# Mutating a nanobody against a PadR family regulator

The target is a PadR family transcriptional regulator from Arthrobacter echini.

Target sequence, possibly a single domain: MRTILRYVSDGAWPLQWIRACLELAVLGSVIEAPLHGYGIAQHLEGRGFGRLKGGSLYPVLARLENAGHVEAAWQQGDFGPSRKYYTITGAGRRYLTDGLTQWKALARALDPAEEL

Starting nanobody, numbered sequentially rather than by an antibody scheme: QVQLVESGGGLAKPGGSLRLSCVATGTISGIVSEGWYRQAPGKDRELVAEIFVGDFEIYADSVKGRFTISRDDAKNAVYLQMSDLKSEDTAVYYCNILKLETVGGKKEIHQYWGQGTRVTVSS

Predicted complex (target, then binder):
Amino acid sequence: MRTILRYVSDGAWPLQWIRACLELAVLGSVIEAPLHGYGIAQHLEGRGFGRLKGGSLYPVLARLENAGHVEAAWQQGDFGPSRKYYTITGAGRRYLTDGLTQWKALARALDPAEEL
Amino acid sequence: QVQLVESGGGLAKPGGSLRLSCVATGTISGIVSEGWYRQAPGKDRELVAEIFVGDFEIYADSVKGRFTISRDDAKNAVYLQMSDLKSEDTAVYYCNILKLETVGGKKEIHQYWGQGTRVTVSS
């Protein structure tokens, strides 16, 4: 077998890992500027998270919006599609920062060579 | 108040190349994306390529592998390198910027457009 079978998803990591961190990945994708859902999916694909289906992505966006971590901005005007963009909020930035800190701590806790 | 000035359009033969440029002046804060659209006679304006903050790029399927969008933040410029041109690429090409703006306490994405530059591909 010439292929690493544990990477059957089209992402760089096991699907279970991607699902566990998807809220943080989505927040990271909009840290610099707003994106619409398709742009978020494309950005995450380019970062190695694989092709996200709408059935996976849009529930995460809804949870983040309901929690106040992102908010909507709608594209105005007559040209191009009318699209919903997601902008990160101050609460969303704090959630991302705290989450990244905890994931780094988790990674250290998993490594038997690391001191806690 | 963003002003966009396109250049680089013209006549090309099939298989040829052109490079479109767009320079932005005025208030350039809050940019979400920069892009190129095109409109052929009798057709709707369509996305060609778009580049977002963080440098990820979106292309129409019809131009993938042939066109490349890029930007130069120091010059407030966005470029479209067009290669392997085909007759179906004939259109007016428009530079576009999307900006995040707050209007009446609500966040909105507003569009800004250049005047367009004509590209003609014919044998």
């Amino acid at each position: 077998m010439r292929t690493i079978l544990r990477y059957v998803s089209d992402g760089a990591w096991p699907l279970q890992w991607i699902r566990a961190c998807l809220e943080l990945a989505v927040l990271g994708s909009v840290i610099e500027a707003p994106l619409h859902g398709y742009g978020i999916a494309q950005h995450l694909e380019g970062r190695g998270f694989g092709r996200l289906k709408g059935g996976s992505l849009y529930p995460v966006l809804a949870r983040l919006e309901n929690a106040g971590h992102v908010e909507a901005a709608w594209q105005q005007g007559d040209f191009g599609p009318s699209r919903k963009y997601y902008t990160i909020t101050g609460a969303g930035r704090r959630y991302l920062t705290d989450g990244l800190t905890q994931w780094k701590a988790l990674a250290r806790a998993l490594d038997p060579a690391e001191e806690l | 108040q963003v002003q966009l000035v396109e250049s680089g359009g013209g006549l090309a033969k099939p298989g040829g190349s052109l490079r479109l440029s767009c320079v932005a002046t005025g208030t350039i804060s809050g940019i979400v994306s920069e892009g190129w659209y095109r409109q052929a006679p009798g057709k709707d304006r369509e996305l060609v390529a778009e580049i977002f903050v963080g440098d990820f790029e979106i292309y129409a399927d019809s131009v993938k592998g042939r066109f490349t969008i890029s930007r130069d933040d120091a010059k407030n410029a966005v470029y479209l390198q067009m290669s392997d041109l085909k007759s179906e690429d004939t259109a007016v090409y428009y530079c576009n910027i999307l900006k995040l703006e707050t209007v009446g306490g609500k966040k909105e994405i507003h569009q800004y457009w250049g005047q367009g530059t004509r590209v003609t591909v014919s044998s």

All structures and binding changes here are computed predictions, not experimental observations.

## G to Y at position 54, F to N at 56, L to V at 98

The starting design is the first baseline. In its CDR2 loop, G54 grazes target E32, and F56 lies against target L35, G39 and Q42. In CDR3, L98 rests on target Q75. Would these mutations help or hurt the interaction?

They hurt, the prediction says, so the baseline stays. Y54 gains contacts around target G28 to E32, and N56 hydrogen-bonds to target Q42, but V98 hardly reaches Q75. The new contacts may not repay the packing lost at 56 and 98.

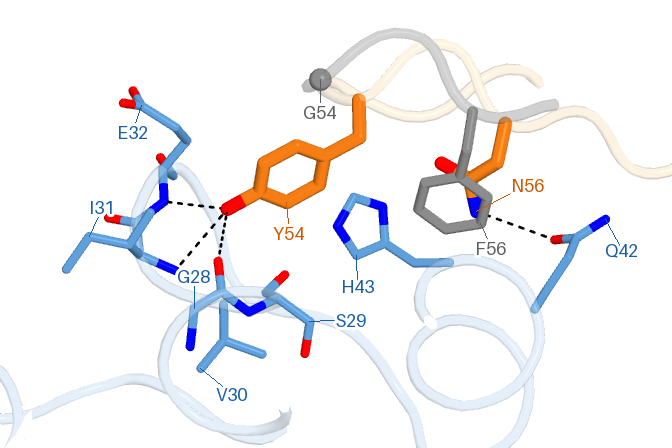
G to Y at 54 and F to N at 56 near target E32 and Q42, with old side chains gray, new ones orange and target residues blue. In every panel, a dashed line is a polar contact in that particular model; a bond that most other predictions lack is treated as absent in the text.

## E to P at position 50, L to F at 98, K to M at 107

Binder E50 in CDR2 has no steady partner, L98 meets target Q75, and K107 in CDR3 forms a salt bridge with target E71. Is there any binding penalty from these mutations?

Yes, a large predicted one, and the variant has no reliable placement on the target. Methionine cannot form the salt bridge, and proline may distort the strand leading into CDR2.

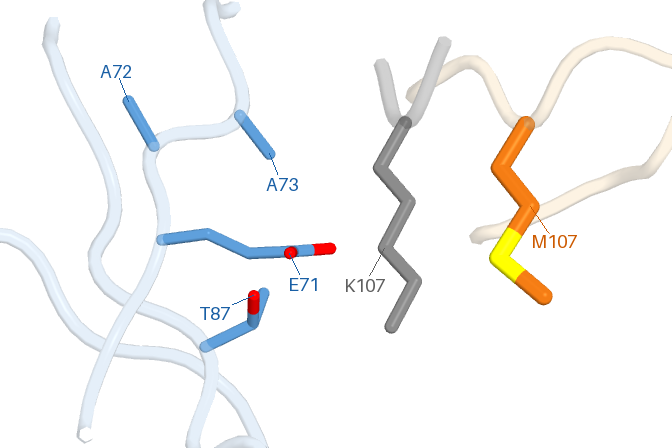
K to M at 107 near target E71, with the variant overlaid on the earlier pose.

## V to S at position 53, F to Y at 56, Q to D at 111

Binder V53 in CDR2 touches target E32 and A33, and F56 covers target L35. Q111 in CDR3 lies along target Q75 and hydrogen-bonds to the backbone of Q76 and F79. How would these mutations change engagement?

Predicted engagement weakens sharply, and the binding position becomes uncertain. Serine offers less nonpolar surface, and aspartate cannot donate side-chain hydrogen bonds as glutamine does; either could contribute.

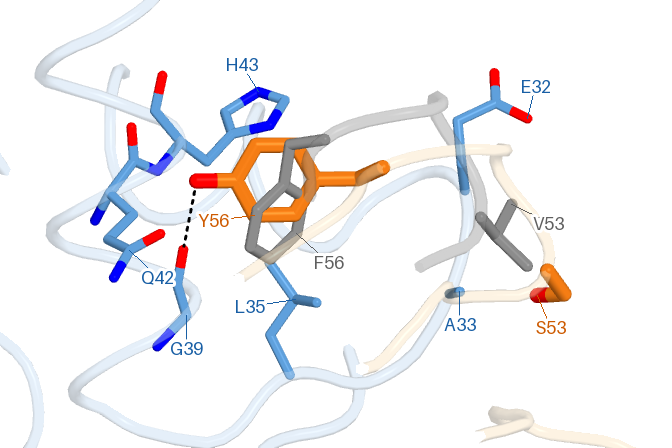
F to Y at 56 and V to S at 53 near target E32, A33 and L35.

## L to N at position 98, E to I at 108, Q to T at 111

All are in CDR3, where L98 and Q111 contact target Q75, and E108 leans on target Q76. Do these mutations favor or disfavor binding?

They favor predicted binding, and this variant becomes the baseline. N98 and T111 hydrogen-bond to target Q75, T111 pairs backbones with Q76, and I108 keeps the Q76 contact. Elsewhere, binder E50 gains hydrogen bonds to target H36 and Y85, and binder L47 meets target Y38, though some packing on target P34, W74 and Y85 goes. Short polar side chains plausibly suit the amide of Q75, but no mutation can take sole credit.

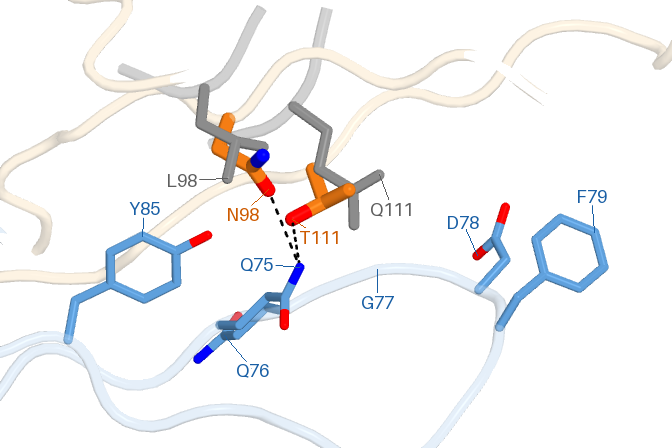
Q to T at 111 and L to N at 98 beside target Q75 and Q76.

## F to T at position 56, I to N at 108, I to L at 109

Binder F56 now covers target L35, Q42 and H43, and I108 touches target Q76. I109 pairs its backbone with target W74 and Q76 while resting on A73, Q75 and Y85. If built, would this variant beat the baseline?

Probably not; it is predicted to fall far short, with no dependable pose. Threonine offers much less surface than phenylalanine, and leucine lacks the beta branching that favors an extended strand.

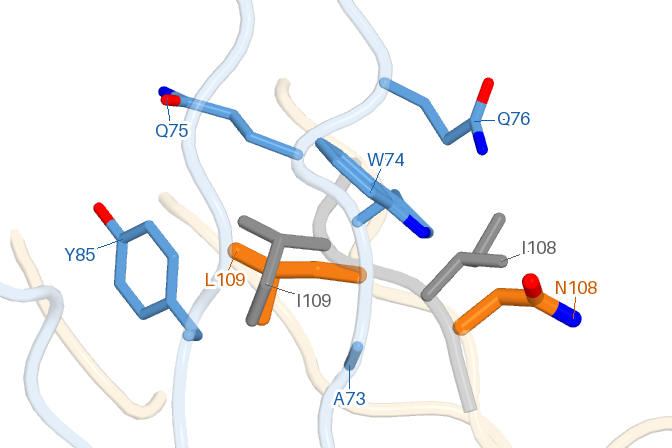
I to L at 109 and I to N at 108 beside target A73 to Q76.

## I to L at position 58, Y to F at 59, I to V at 109

In CDR2, I58 sits on target Y38, G39 and Q42, and the backbone of Y59 hydrogen-bonds to Y38 and Q42. Binder I109 runs along the target's strand. Could these mutations boost binding?

No, predicted binding stays about level, and the baseline is kept. L58 loses target G39, and F59 only brushes its former partners. V109 preserves the backbone pairing, while binder V32 and S33 gain contact with target Y85. Small gains and losses may cancel.

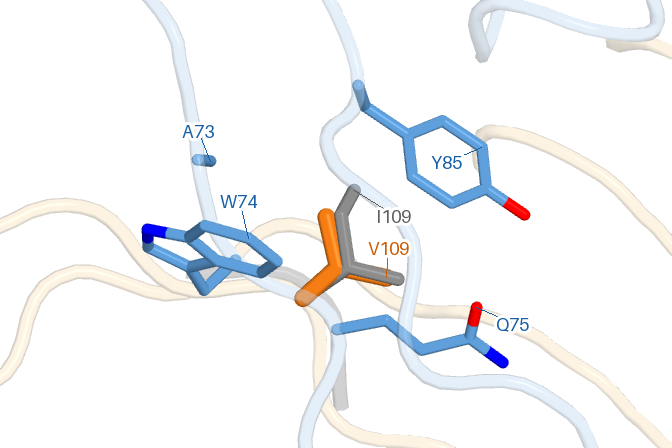
I to V at 109 near target W74, Q75 and Y85.

## F to Q at position 52, N to M at 98, I to V at 109

Binder F52 in CDR2 lies against target L35 and H36, N98 hydrogen-bonds to target Q75, and I109 pairs with the target's strand. Would these mutations help or hurt?

They hurt predicted binding badly, leaving no credible pose. Valine at 109 appeared tolerated before, so suspicion falls on losing the ring at 52 or the amide at 98.

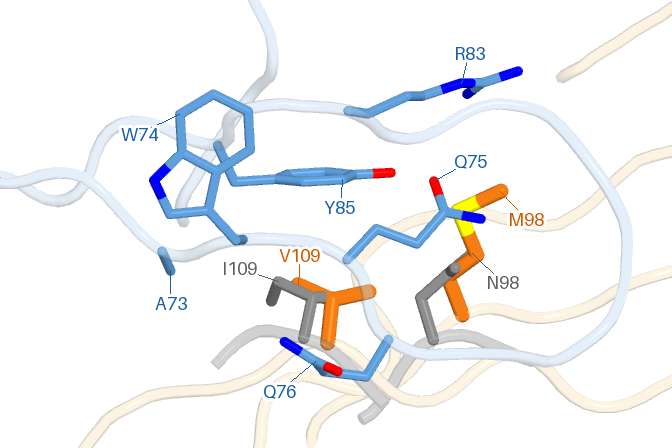
I to V at 109 and N to M at 98 near target Q75 and Y85.

## S to P at position 33, F to L at 52, I to H at 58

Binder S33 in CDR1 skims target Y85, F52 covers target L35 and H36, and I58 meets target Y38, G39 and Q42. Do these mutations carry a binding penalty?

Yes, the predicted penalty is large, and the complex cannot be modelled with confidence. Proline may strain the backbone, while leucine and histidine may fit their patches poorly.

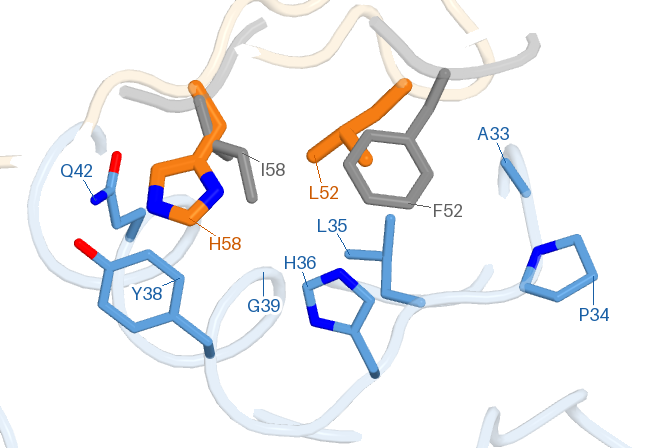
F to L at 52 and I to H at 58 near target L35, H36 and Y38, with the variant overlaid on the earlier pose.

## V to D at position 32, N to A at 98, T to V at 111

Binder V32 in CDR1 touches target P34, while N98 and T111 hydrogen-bond to target Q75. What would these mutations do to engagement?

They weaken it in the prediction. D32 still touches target P34, but A98 and V111 lose the hydrogen bonds to Q75, and binder E50 releases target Y85. Valine resembles threonine without its hydroxyl, which suggests that polarity matters here.

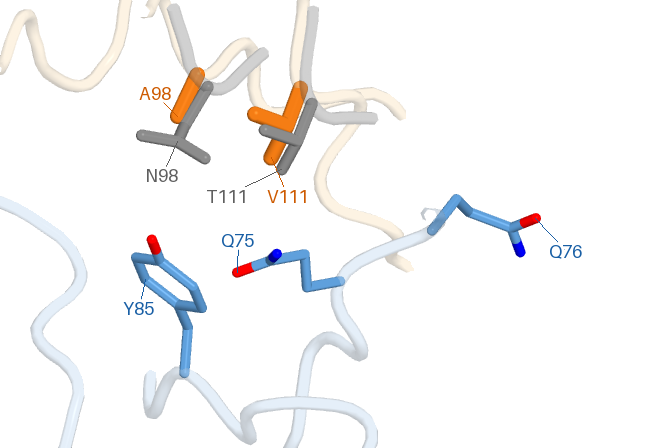
T to V at 111 and N to A at 98 near target Q75, Q76 and Y85.

## F to L at position 56, N to R at 98, T to N at 111

Binder F56 spans target L35, Q42 and H43, and N98 and T111 share target Q75. Is binding favored or disfavored by these mutations?

It is disfavored, by prediction. R98 still hydrogen-bonds to target Q75, but N111 does not, and L56 loses target L35. Binder E50 also loses target H36 and Y85. Polarity alone seems insufficient near Q75; length and shape probably count too.

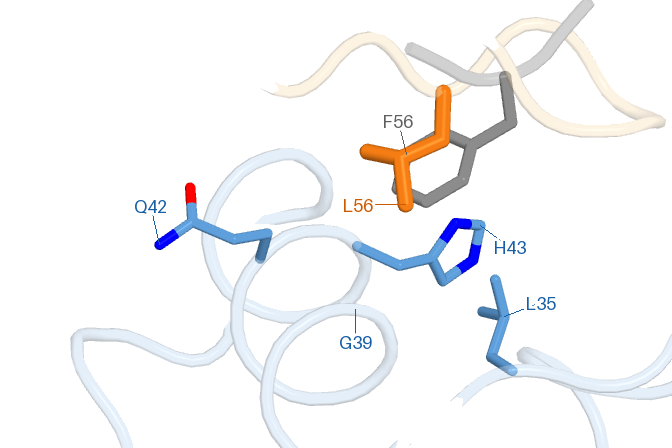
F to L at 56 near target L35, G39, Q42 and H43.

## S to G at position 33, F to Y at 52, I to V at 58

Binder S33 lies at the edge of target Y85, F52 rests on target L35 and H36, and I58 contacts target Y38, G39 and Q42. Would this variant outperform the baseline?

Probably not; its predicted binding falls short. Y52 adds a hydrogen bond to target H36, but G33 has no stable contact, V58 loses target G39, and binder E50 loses target Y85. The smaller side chains may leave the interface less well filled.

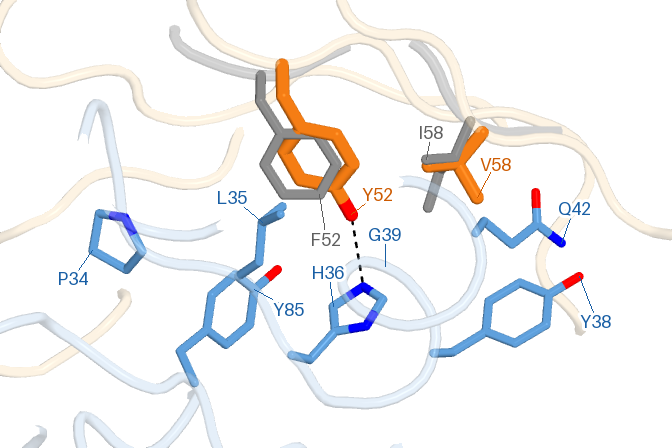
F to Y at 52 and I to V at 58 near target H36 and Y38.

## L to M at position 100, I to V at 109, H to K at 110

In CDR3, L100 only grazes target P34 and A73, I109 pairs with the target's strand, and H110 brushes target Q76. Could these mutations strengthen binding?

Yes, predicted binding improves, making this the new baseline. M100 settles on target A73, V109 keeps the backbone pairing, and K110 stays peripheral. Binder V32 and S33 engage target Y85, as in the earlier level variant carrying V109. Methionine's flexible reach may therefore be the difference, although it is never tested alone.

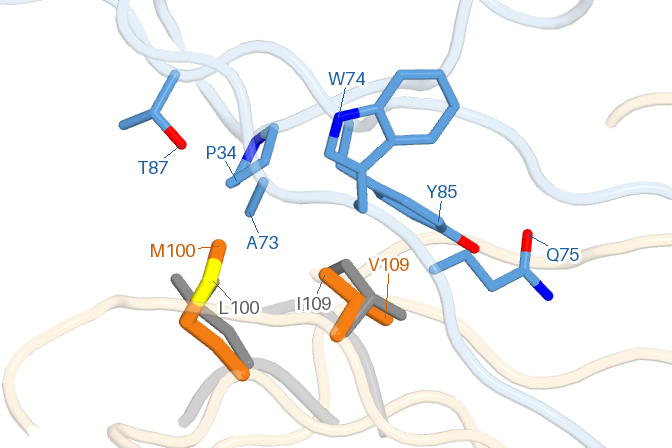
I to V at 109 and L to M at 100 near target A73 and Y85.

## F to Y at position 52, F to M at 56, I to L at 58

Together, binder F52, F56 and I58 cover target L35, H36 and the helix from Y38 to H43. Would these mutations aid or harm the interaction?

They harm it greatly in the prediction. Y52 hydrogen-bonds to target H36, but M56 loses Q42 and L58 loses G39. Binder L47, E50 and Y59 also shed contacts. Staying largely hydrophobic is apparently not enough, perhaps because this patch demands particular shapes.

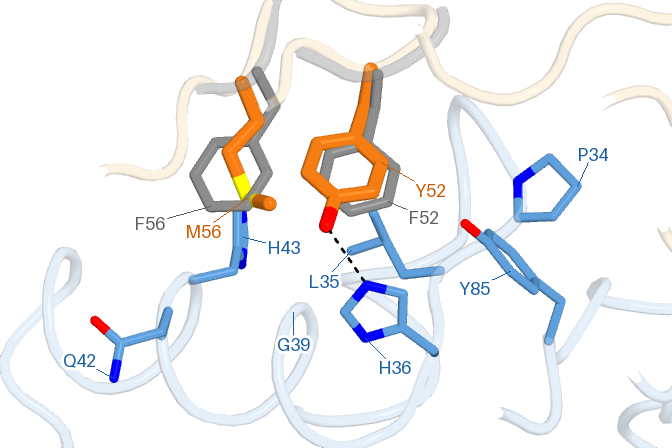
F to Y at 52 and F to M at 56 near target L35, H36 and H43.

## S to A at position 33, F to N at 56, I to N at 58

Binder S33 now hydrogen-bonds to target Y85, while F56 and I58 lie on the target's helix. Is there a binding cost to these mutations?

Yes, a heavy predicted cost. A33 cannot make that hydrogen bond, N56 scarcely reaches target Q42, and N58 retains only target Y38. Binder Y37 also loses its hydrogen bond to target R83. Small amides probably cover the helix poorly.

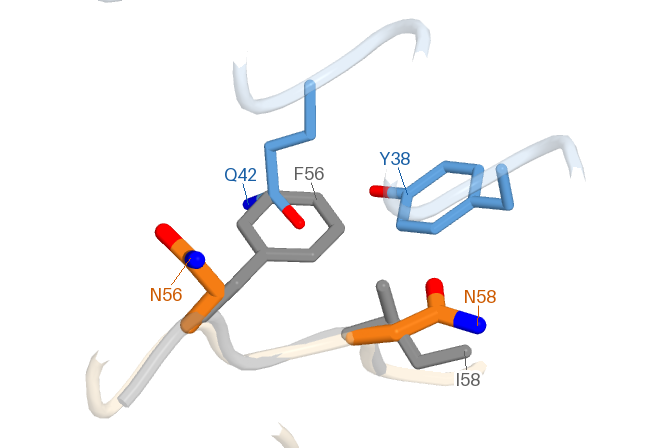
I to N at 58 and F to N at 56 near target Y38 and Q42, with the old binder overlaid on the new pose.

## F to Y at position 56, K to E at 107, T to S at 111

Binder F56 contacts target L35, Q42 and H43, K107 now just skims target A73, and T111 hydrogen-bonds to target Q75 and Q76. How would engagement respond to these mutations?

It is predicted to weaken. Y56 keeps only target H43, E107 remains marginal, and S111 retains the Q75 hydrogen bond and backbone pairing. The added hydroxyl may displace the ring at 56, though the other mutations could contribute.

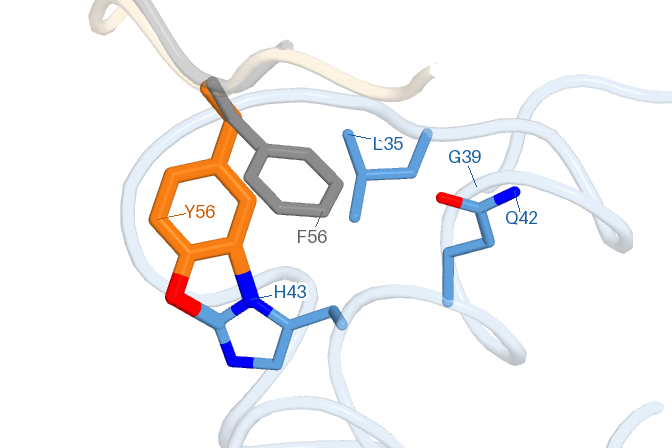
F to Y at 56 near target L35, Q42 and H43.

## F to Q at position 56, I to V at 58, M to V at 100

Binder F56 and I58 rest on the target's helix, and M100 touches target A73. Do these mutations work for or against binding?

Strongly against, according to the prediction. Q56 hydrogen-bonds to the backbone of target S29 but leaves Q42 and H43. V58 keeps its partners, while V100 has no lasting contact. Lost helix coverage and shorter reach at 100 are plausible causes.

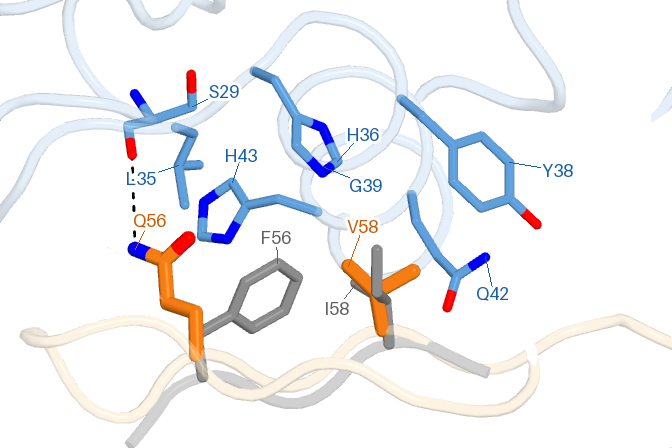
F to Q at 56 and I to V at 58 near target S29, L35 and Y38.

## The resulting design and what the target wants

The best design combines L to N at position 98, L to M at 100, E to I at 108, I to V at 109, H to K at 110 and Q to T at 111. It is predicted to bind far better than the start, with a confidently modelled interface.

Its sequence: QVQLVESGGGLAKPGGSLRLSCVATGTISGIVSEGWYRQAPGKDRELVAEIFVGDFEIYADSVKGRFTISRDDAKNAVYLQMSDLKSEDTAVYYCNINKMETVGGKKIVKTYWGQGTRVTVSS

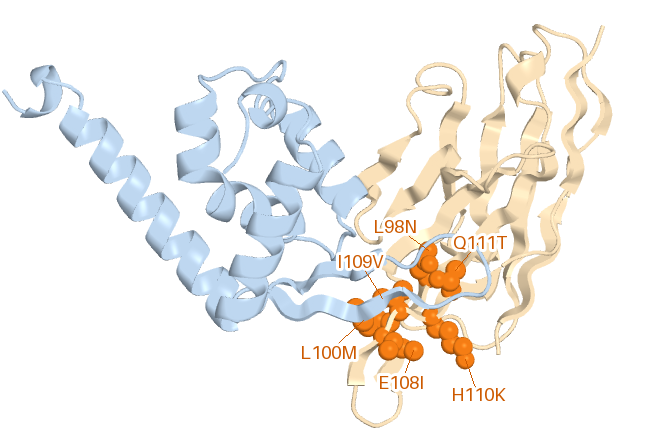
The final complex, with the target pale blue, the binder pale orange and the mutated side chains as orange spheres.

Against target L35, H36 and the adjoining helix, the predictions favor phenylalanine at binder positions 52 and 56 and a branched hydrophobic residue at 58. Every variant replacing either phenylalanine fares worse, although each carries other mutations too.

Along target A73 to Q76, they favor a CDR3 that pairs like a strand, with valine or isoleucine at 109. Asparagine at 98 and threonine at 111 supply hydrogen bonds to target Q75, and methionine at 100 reaches A73.

Around these patches, the preferred design keeps binder S33 and E50 bonded to target Y85, with E50 also engaging H36 and R83. Framework R45 and W113 rest on target F79, and D61 forms a salt bridge with target R51.

The predictions argue against prolines at 33 or 50, nonpolar replacements at 98 and 111, and giving up CDR2 packing for an extra hydrogen bond.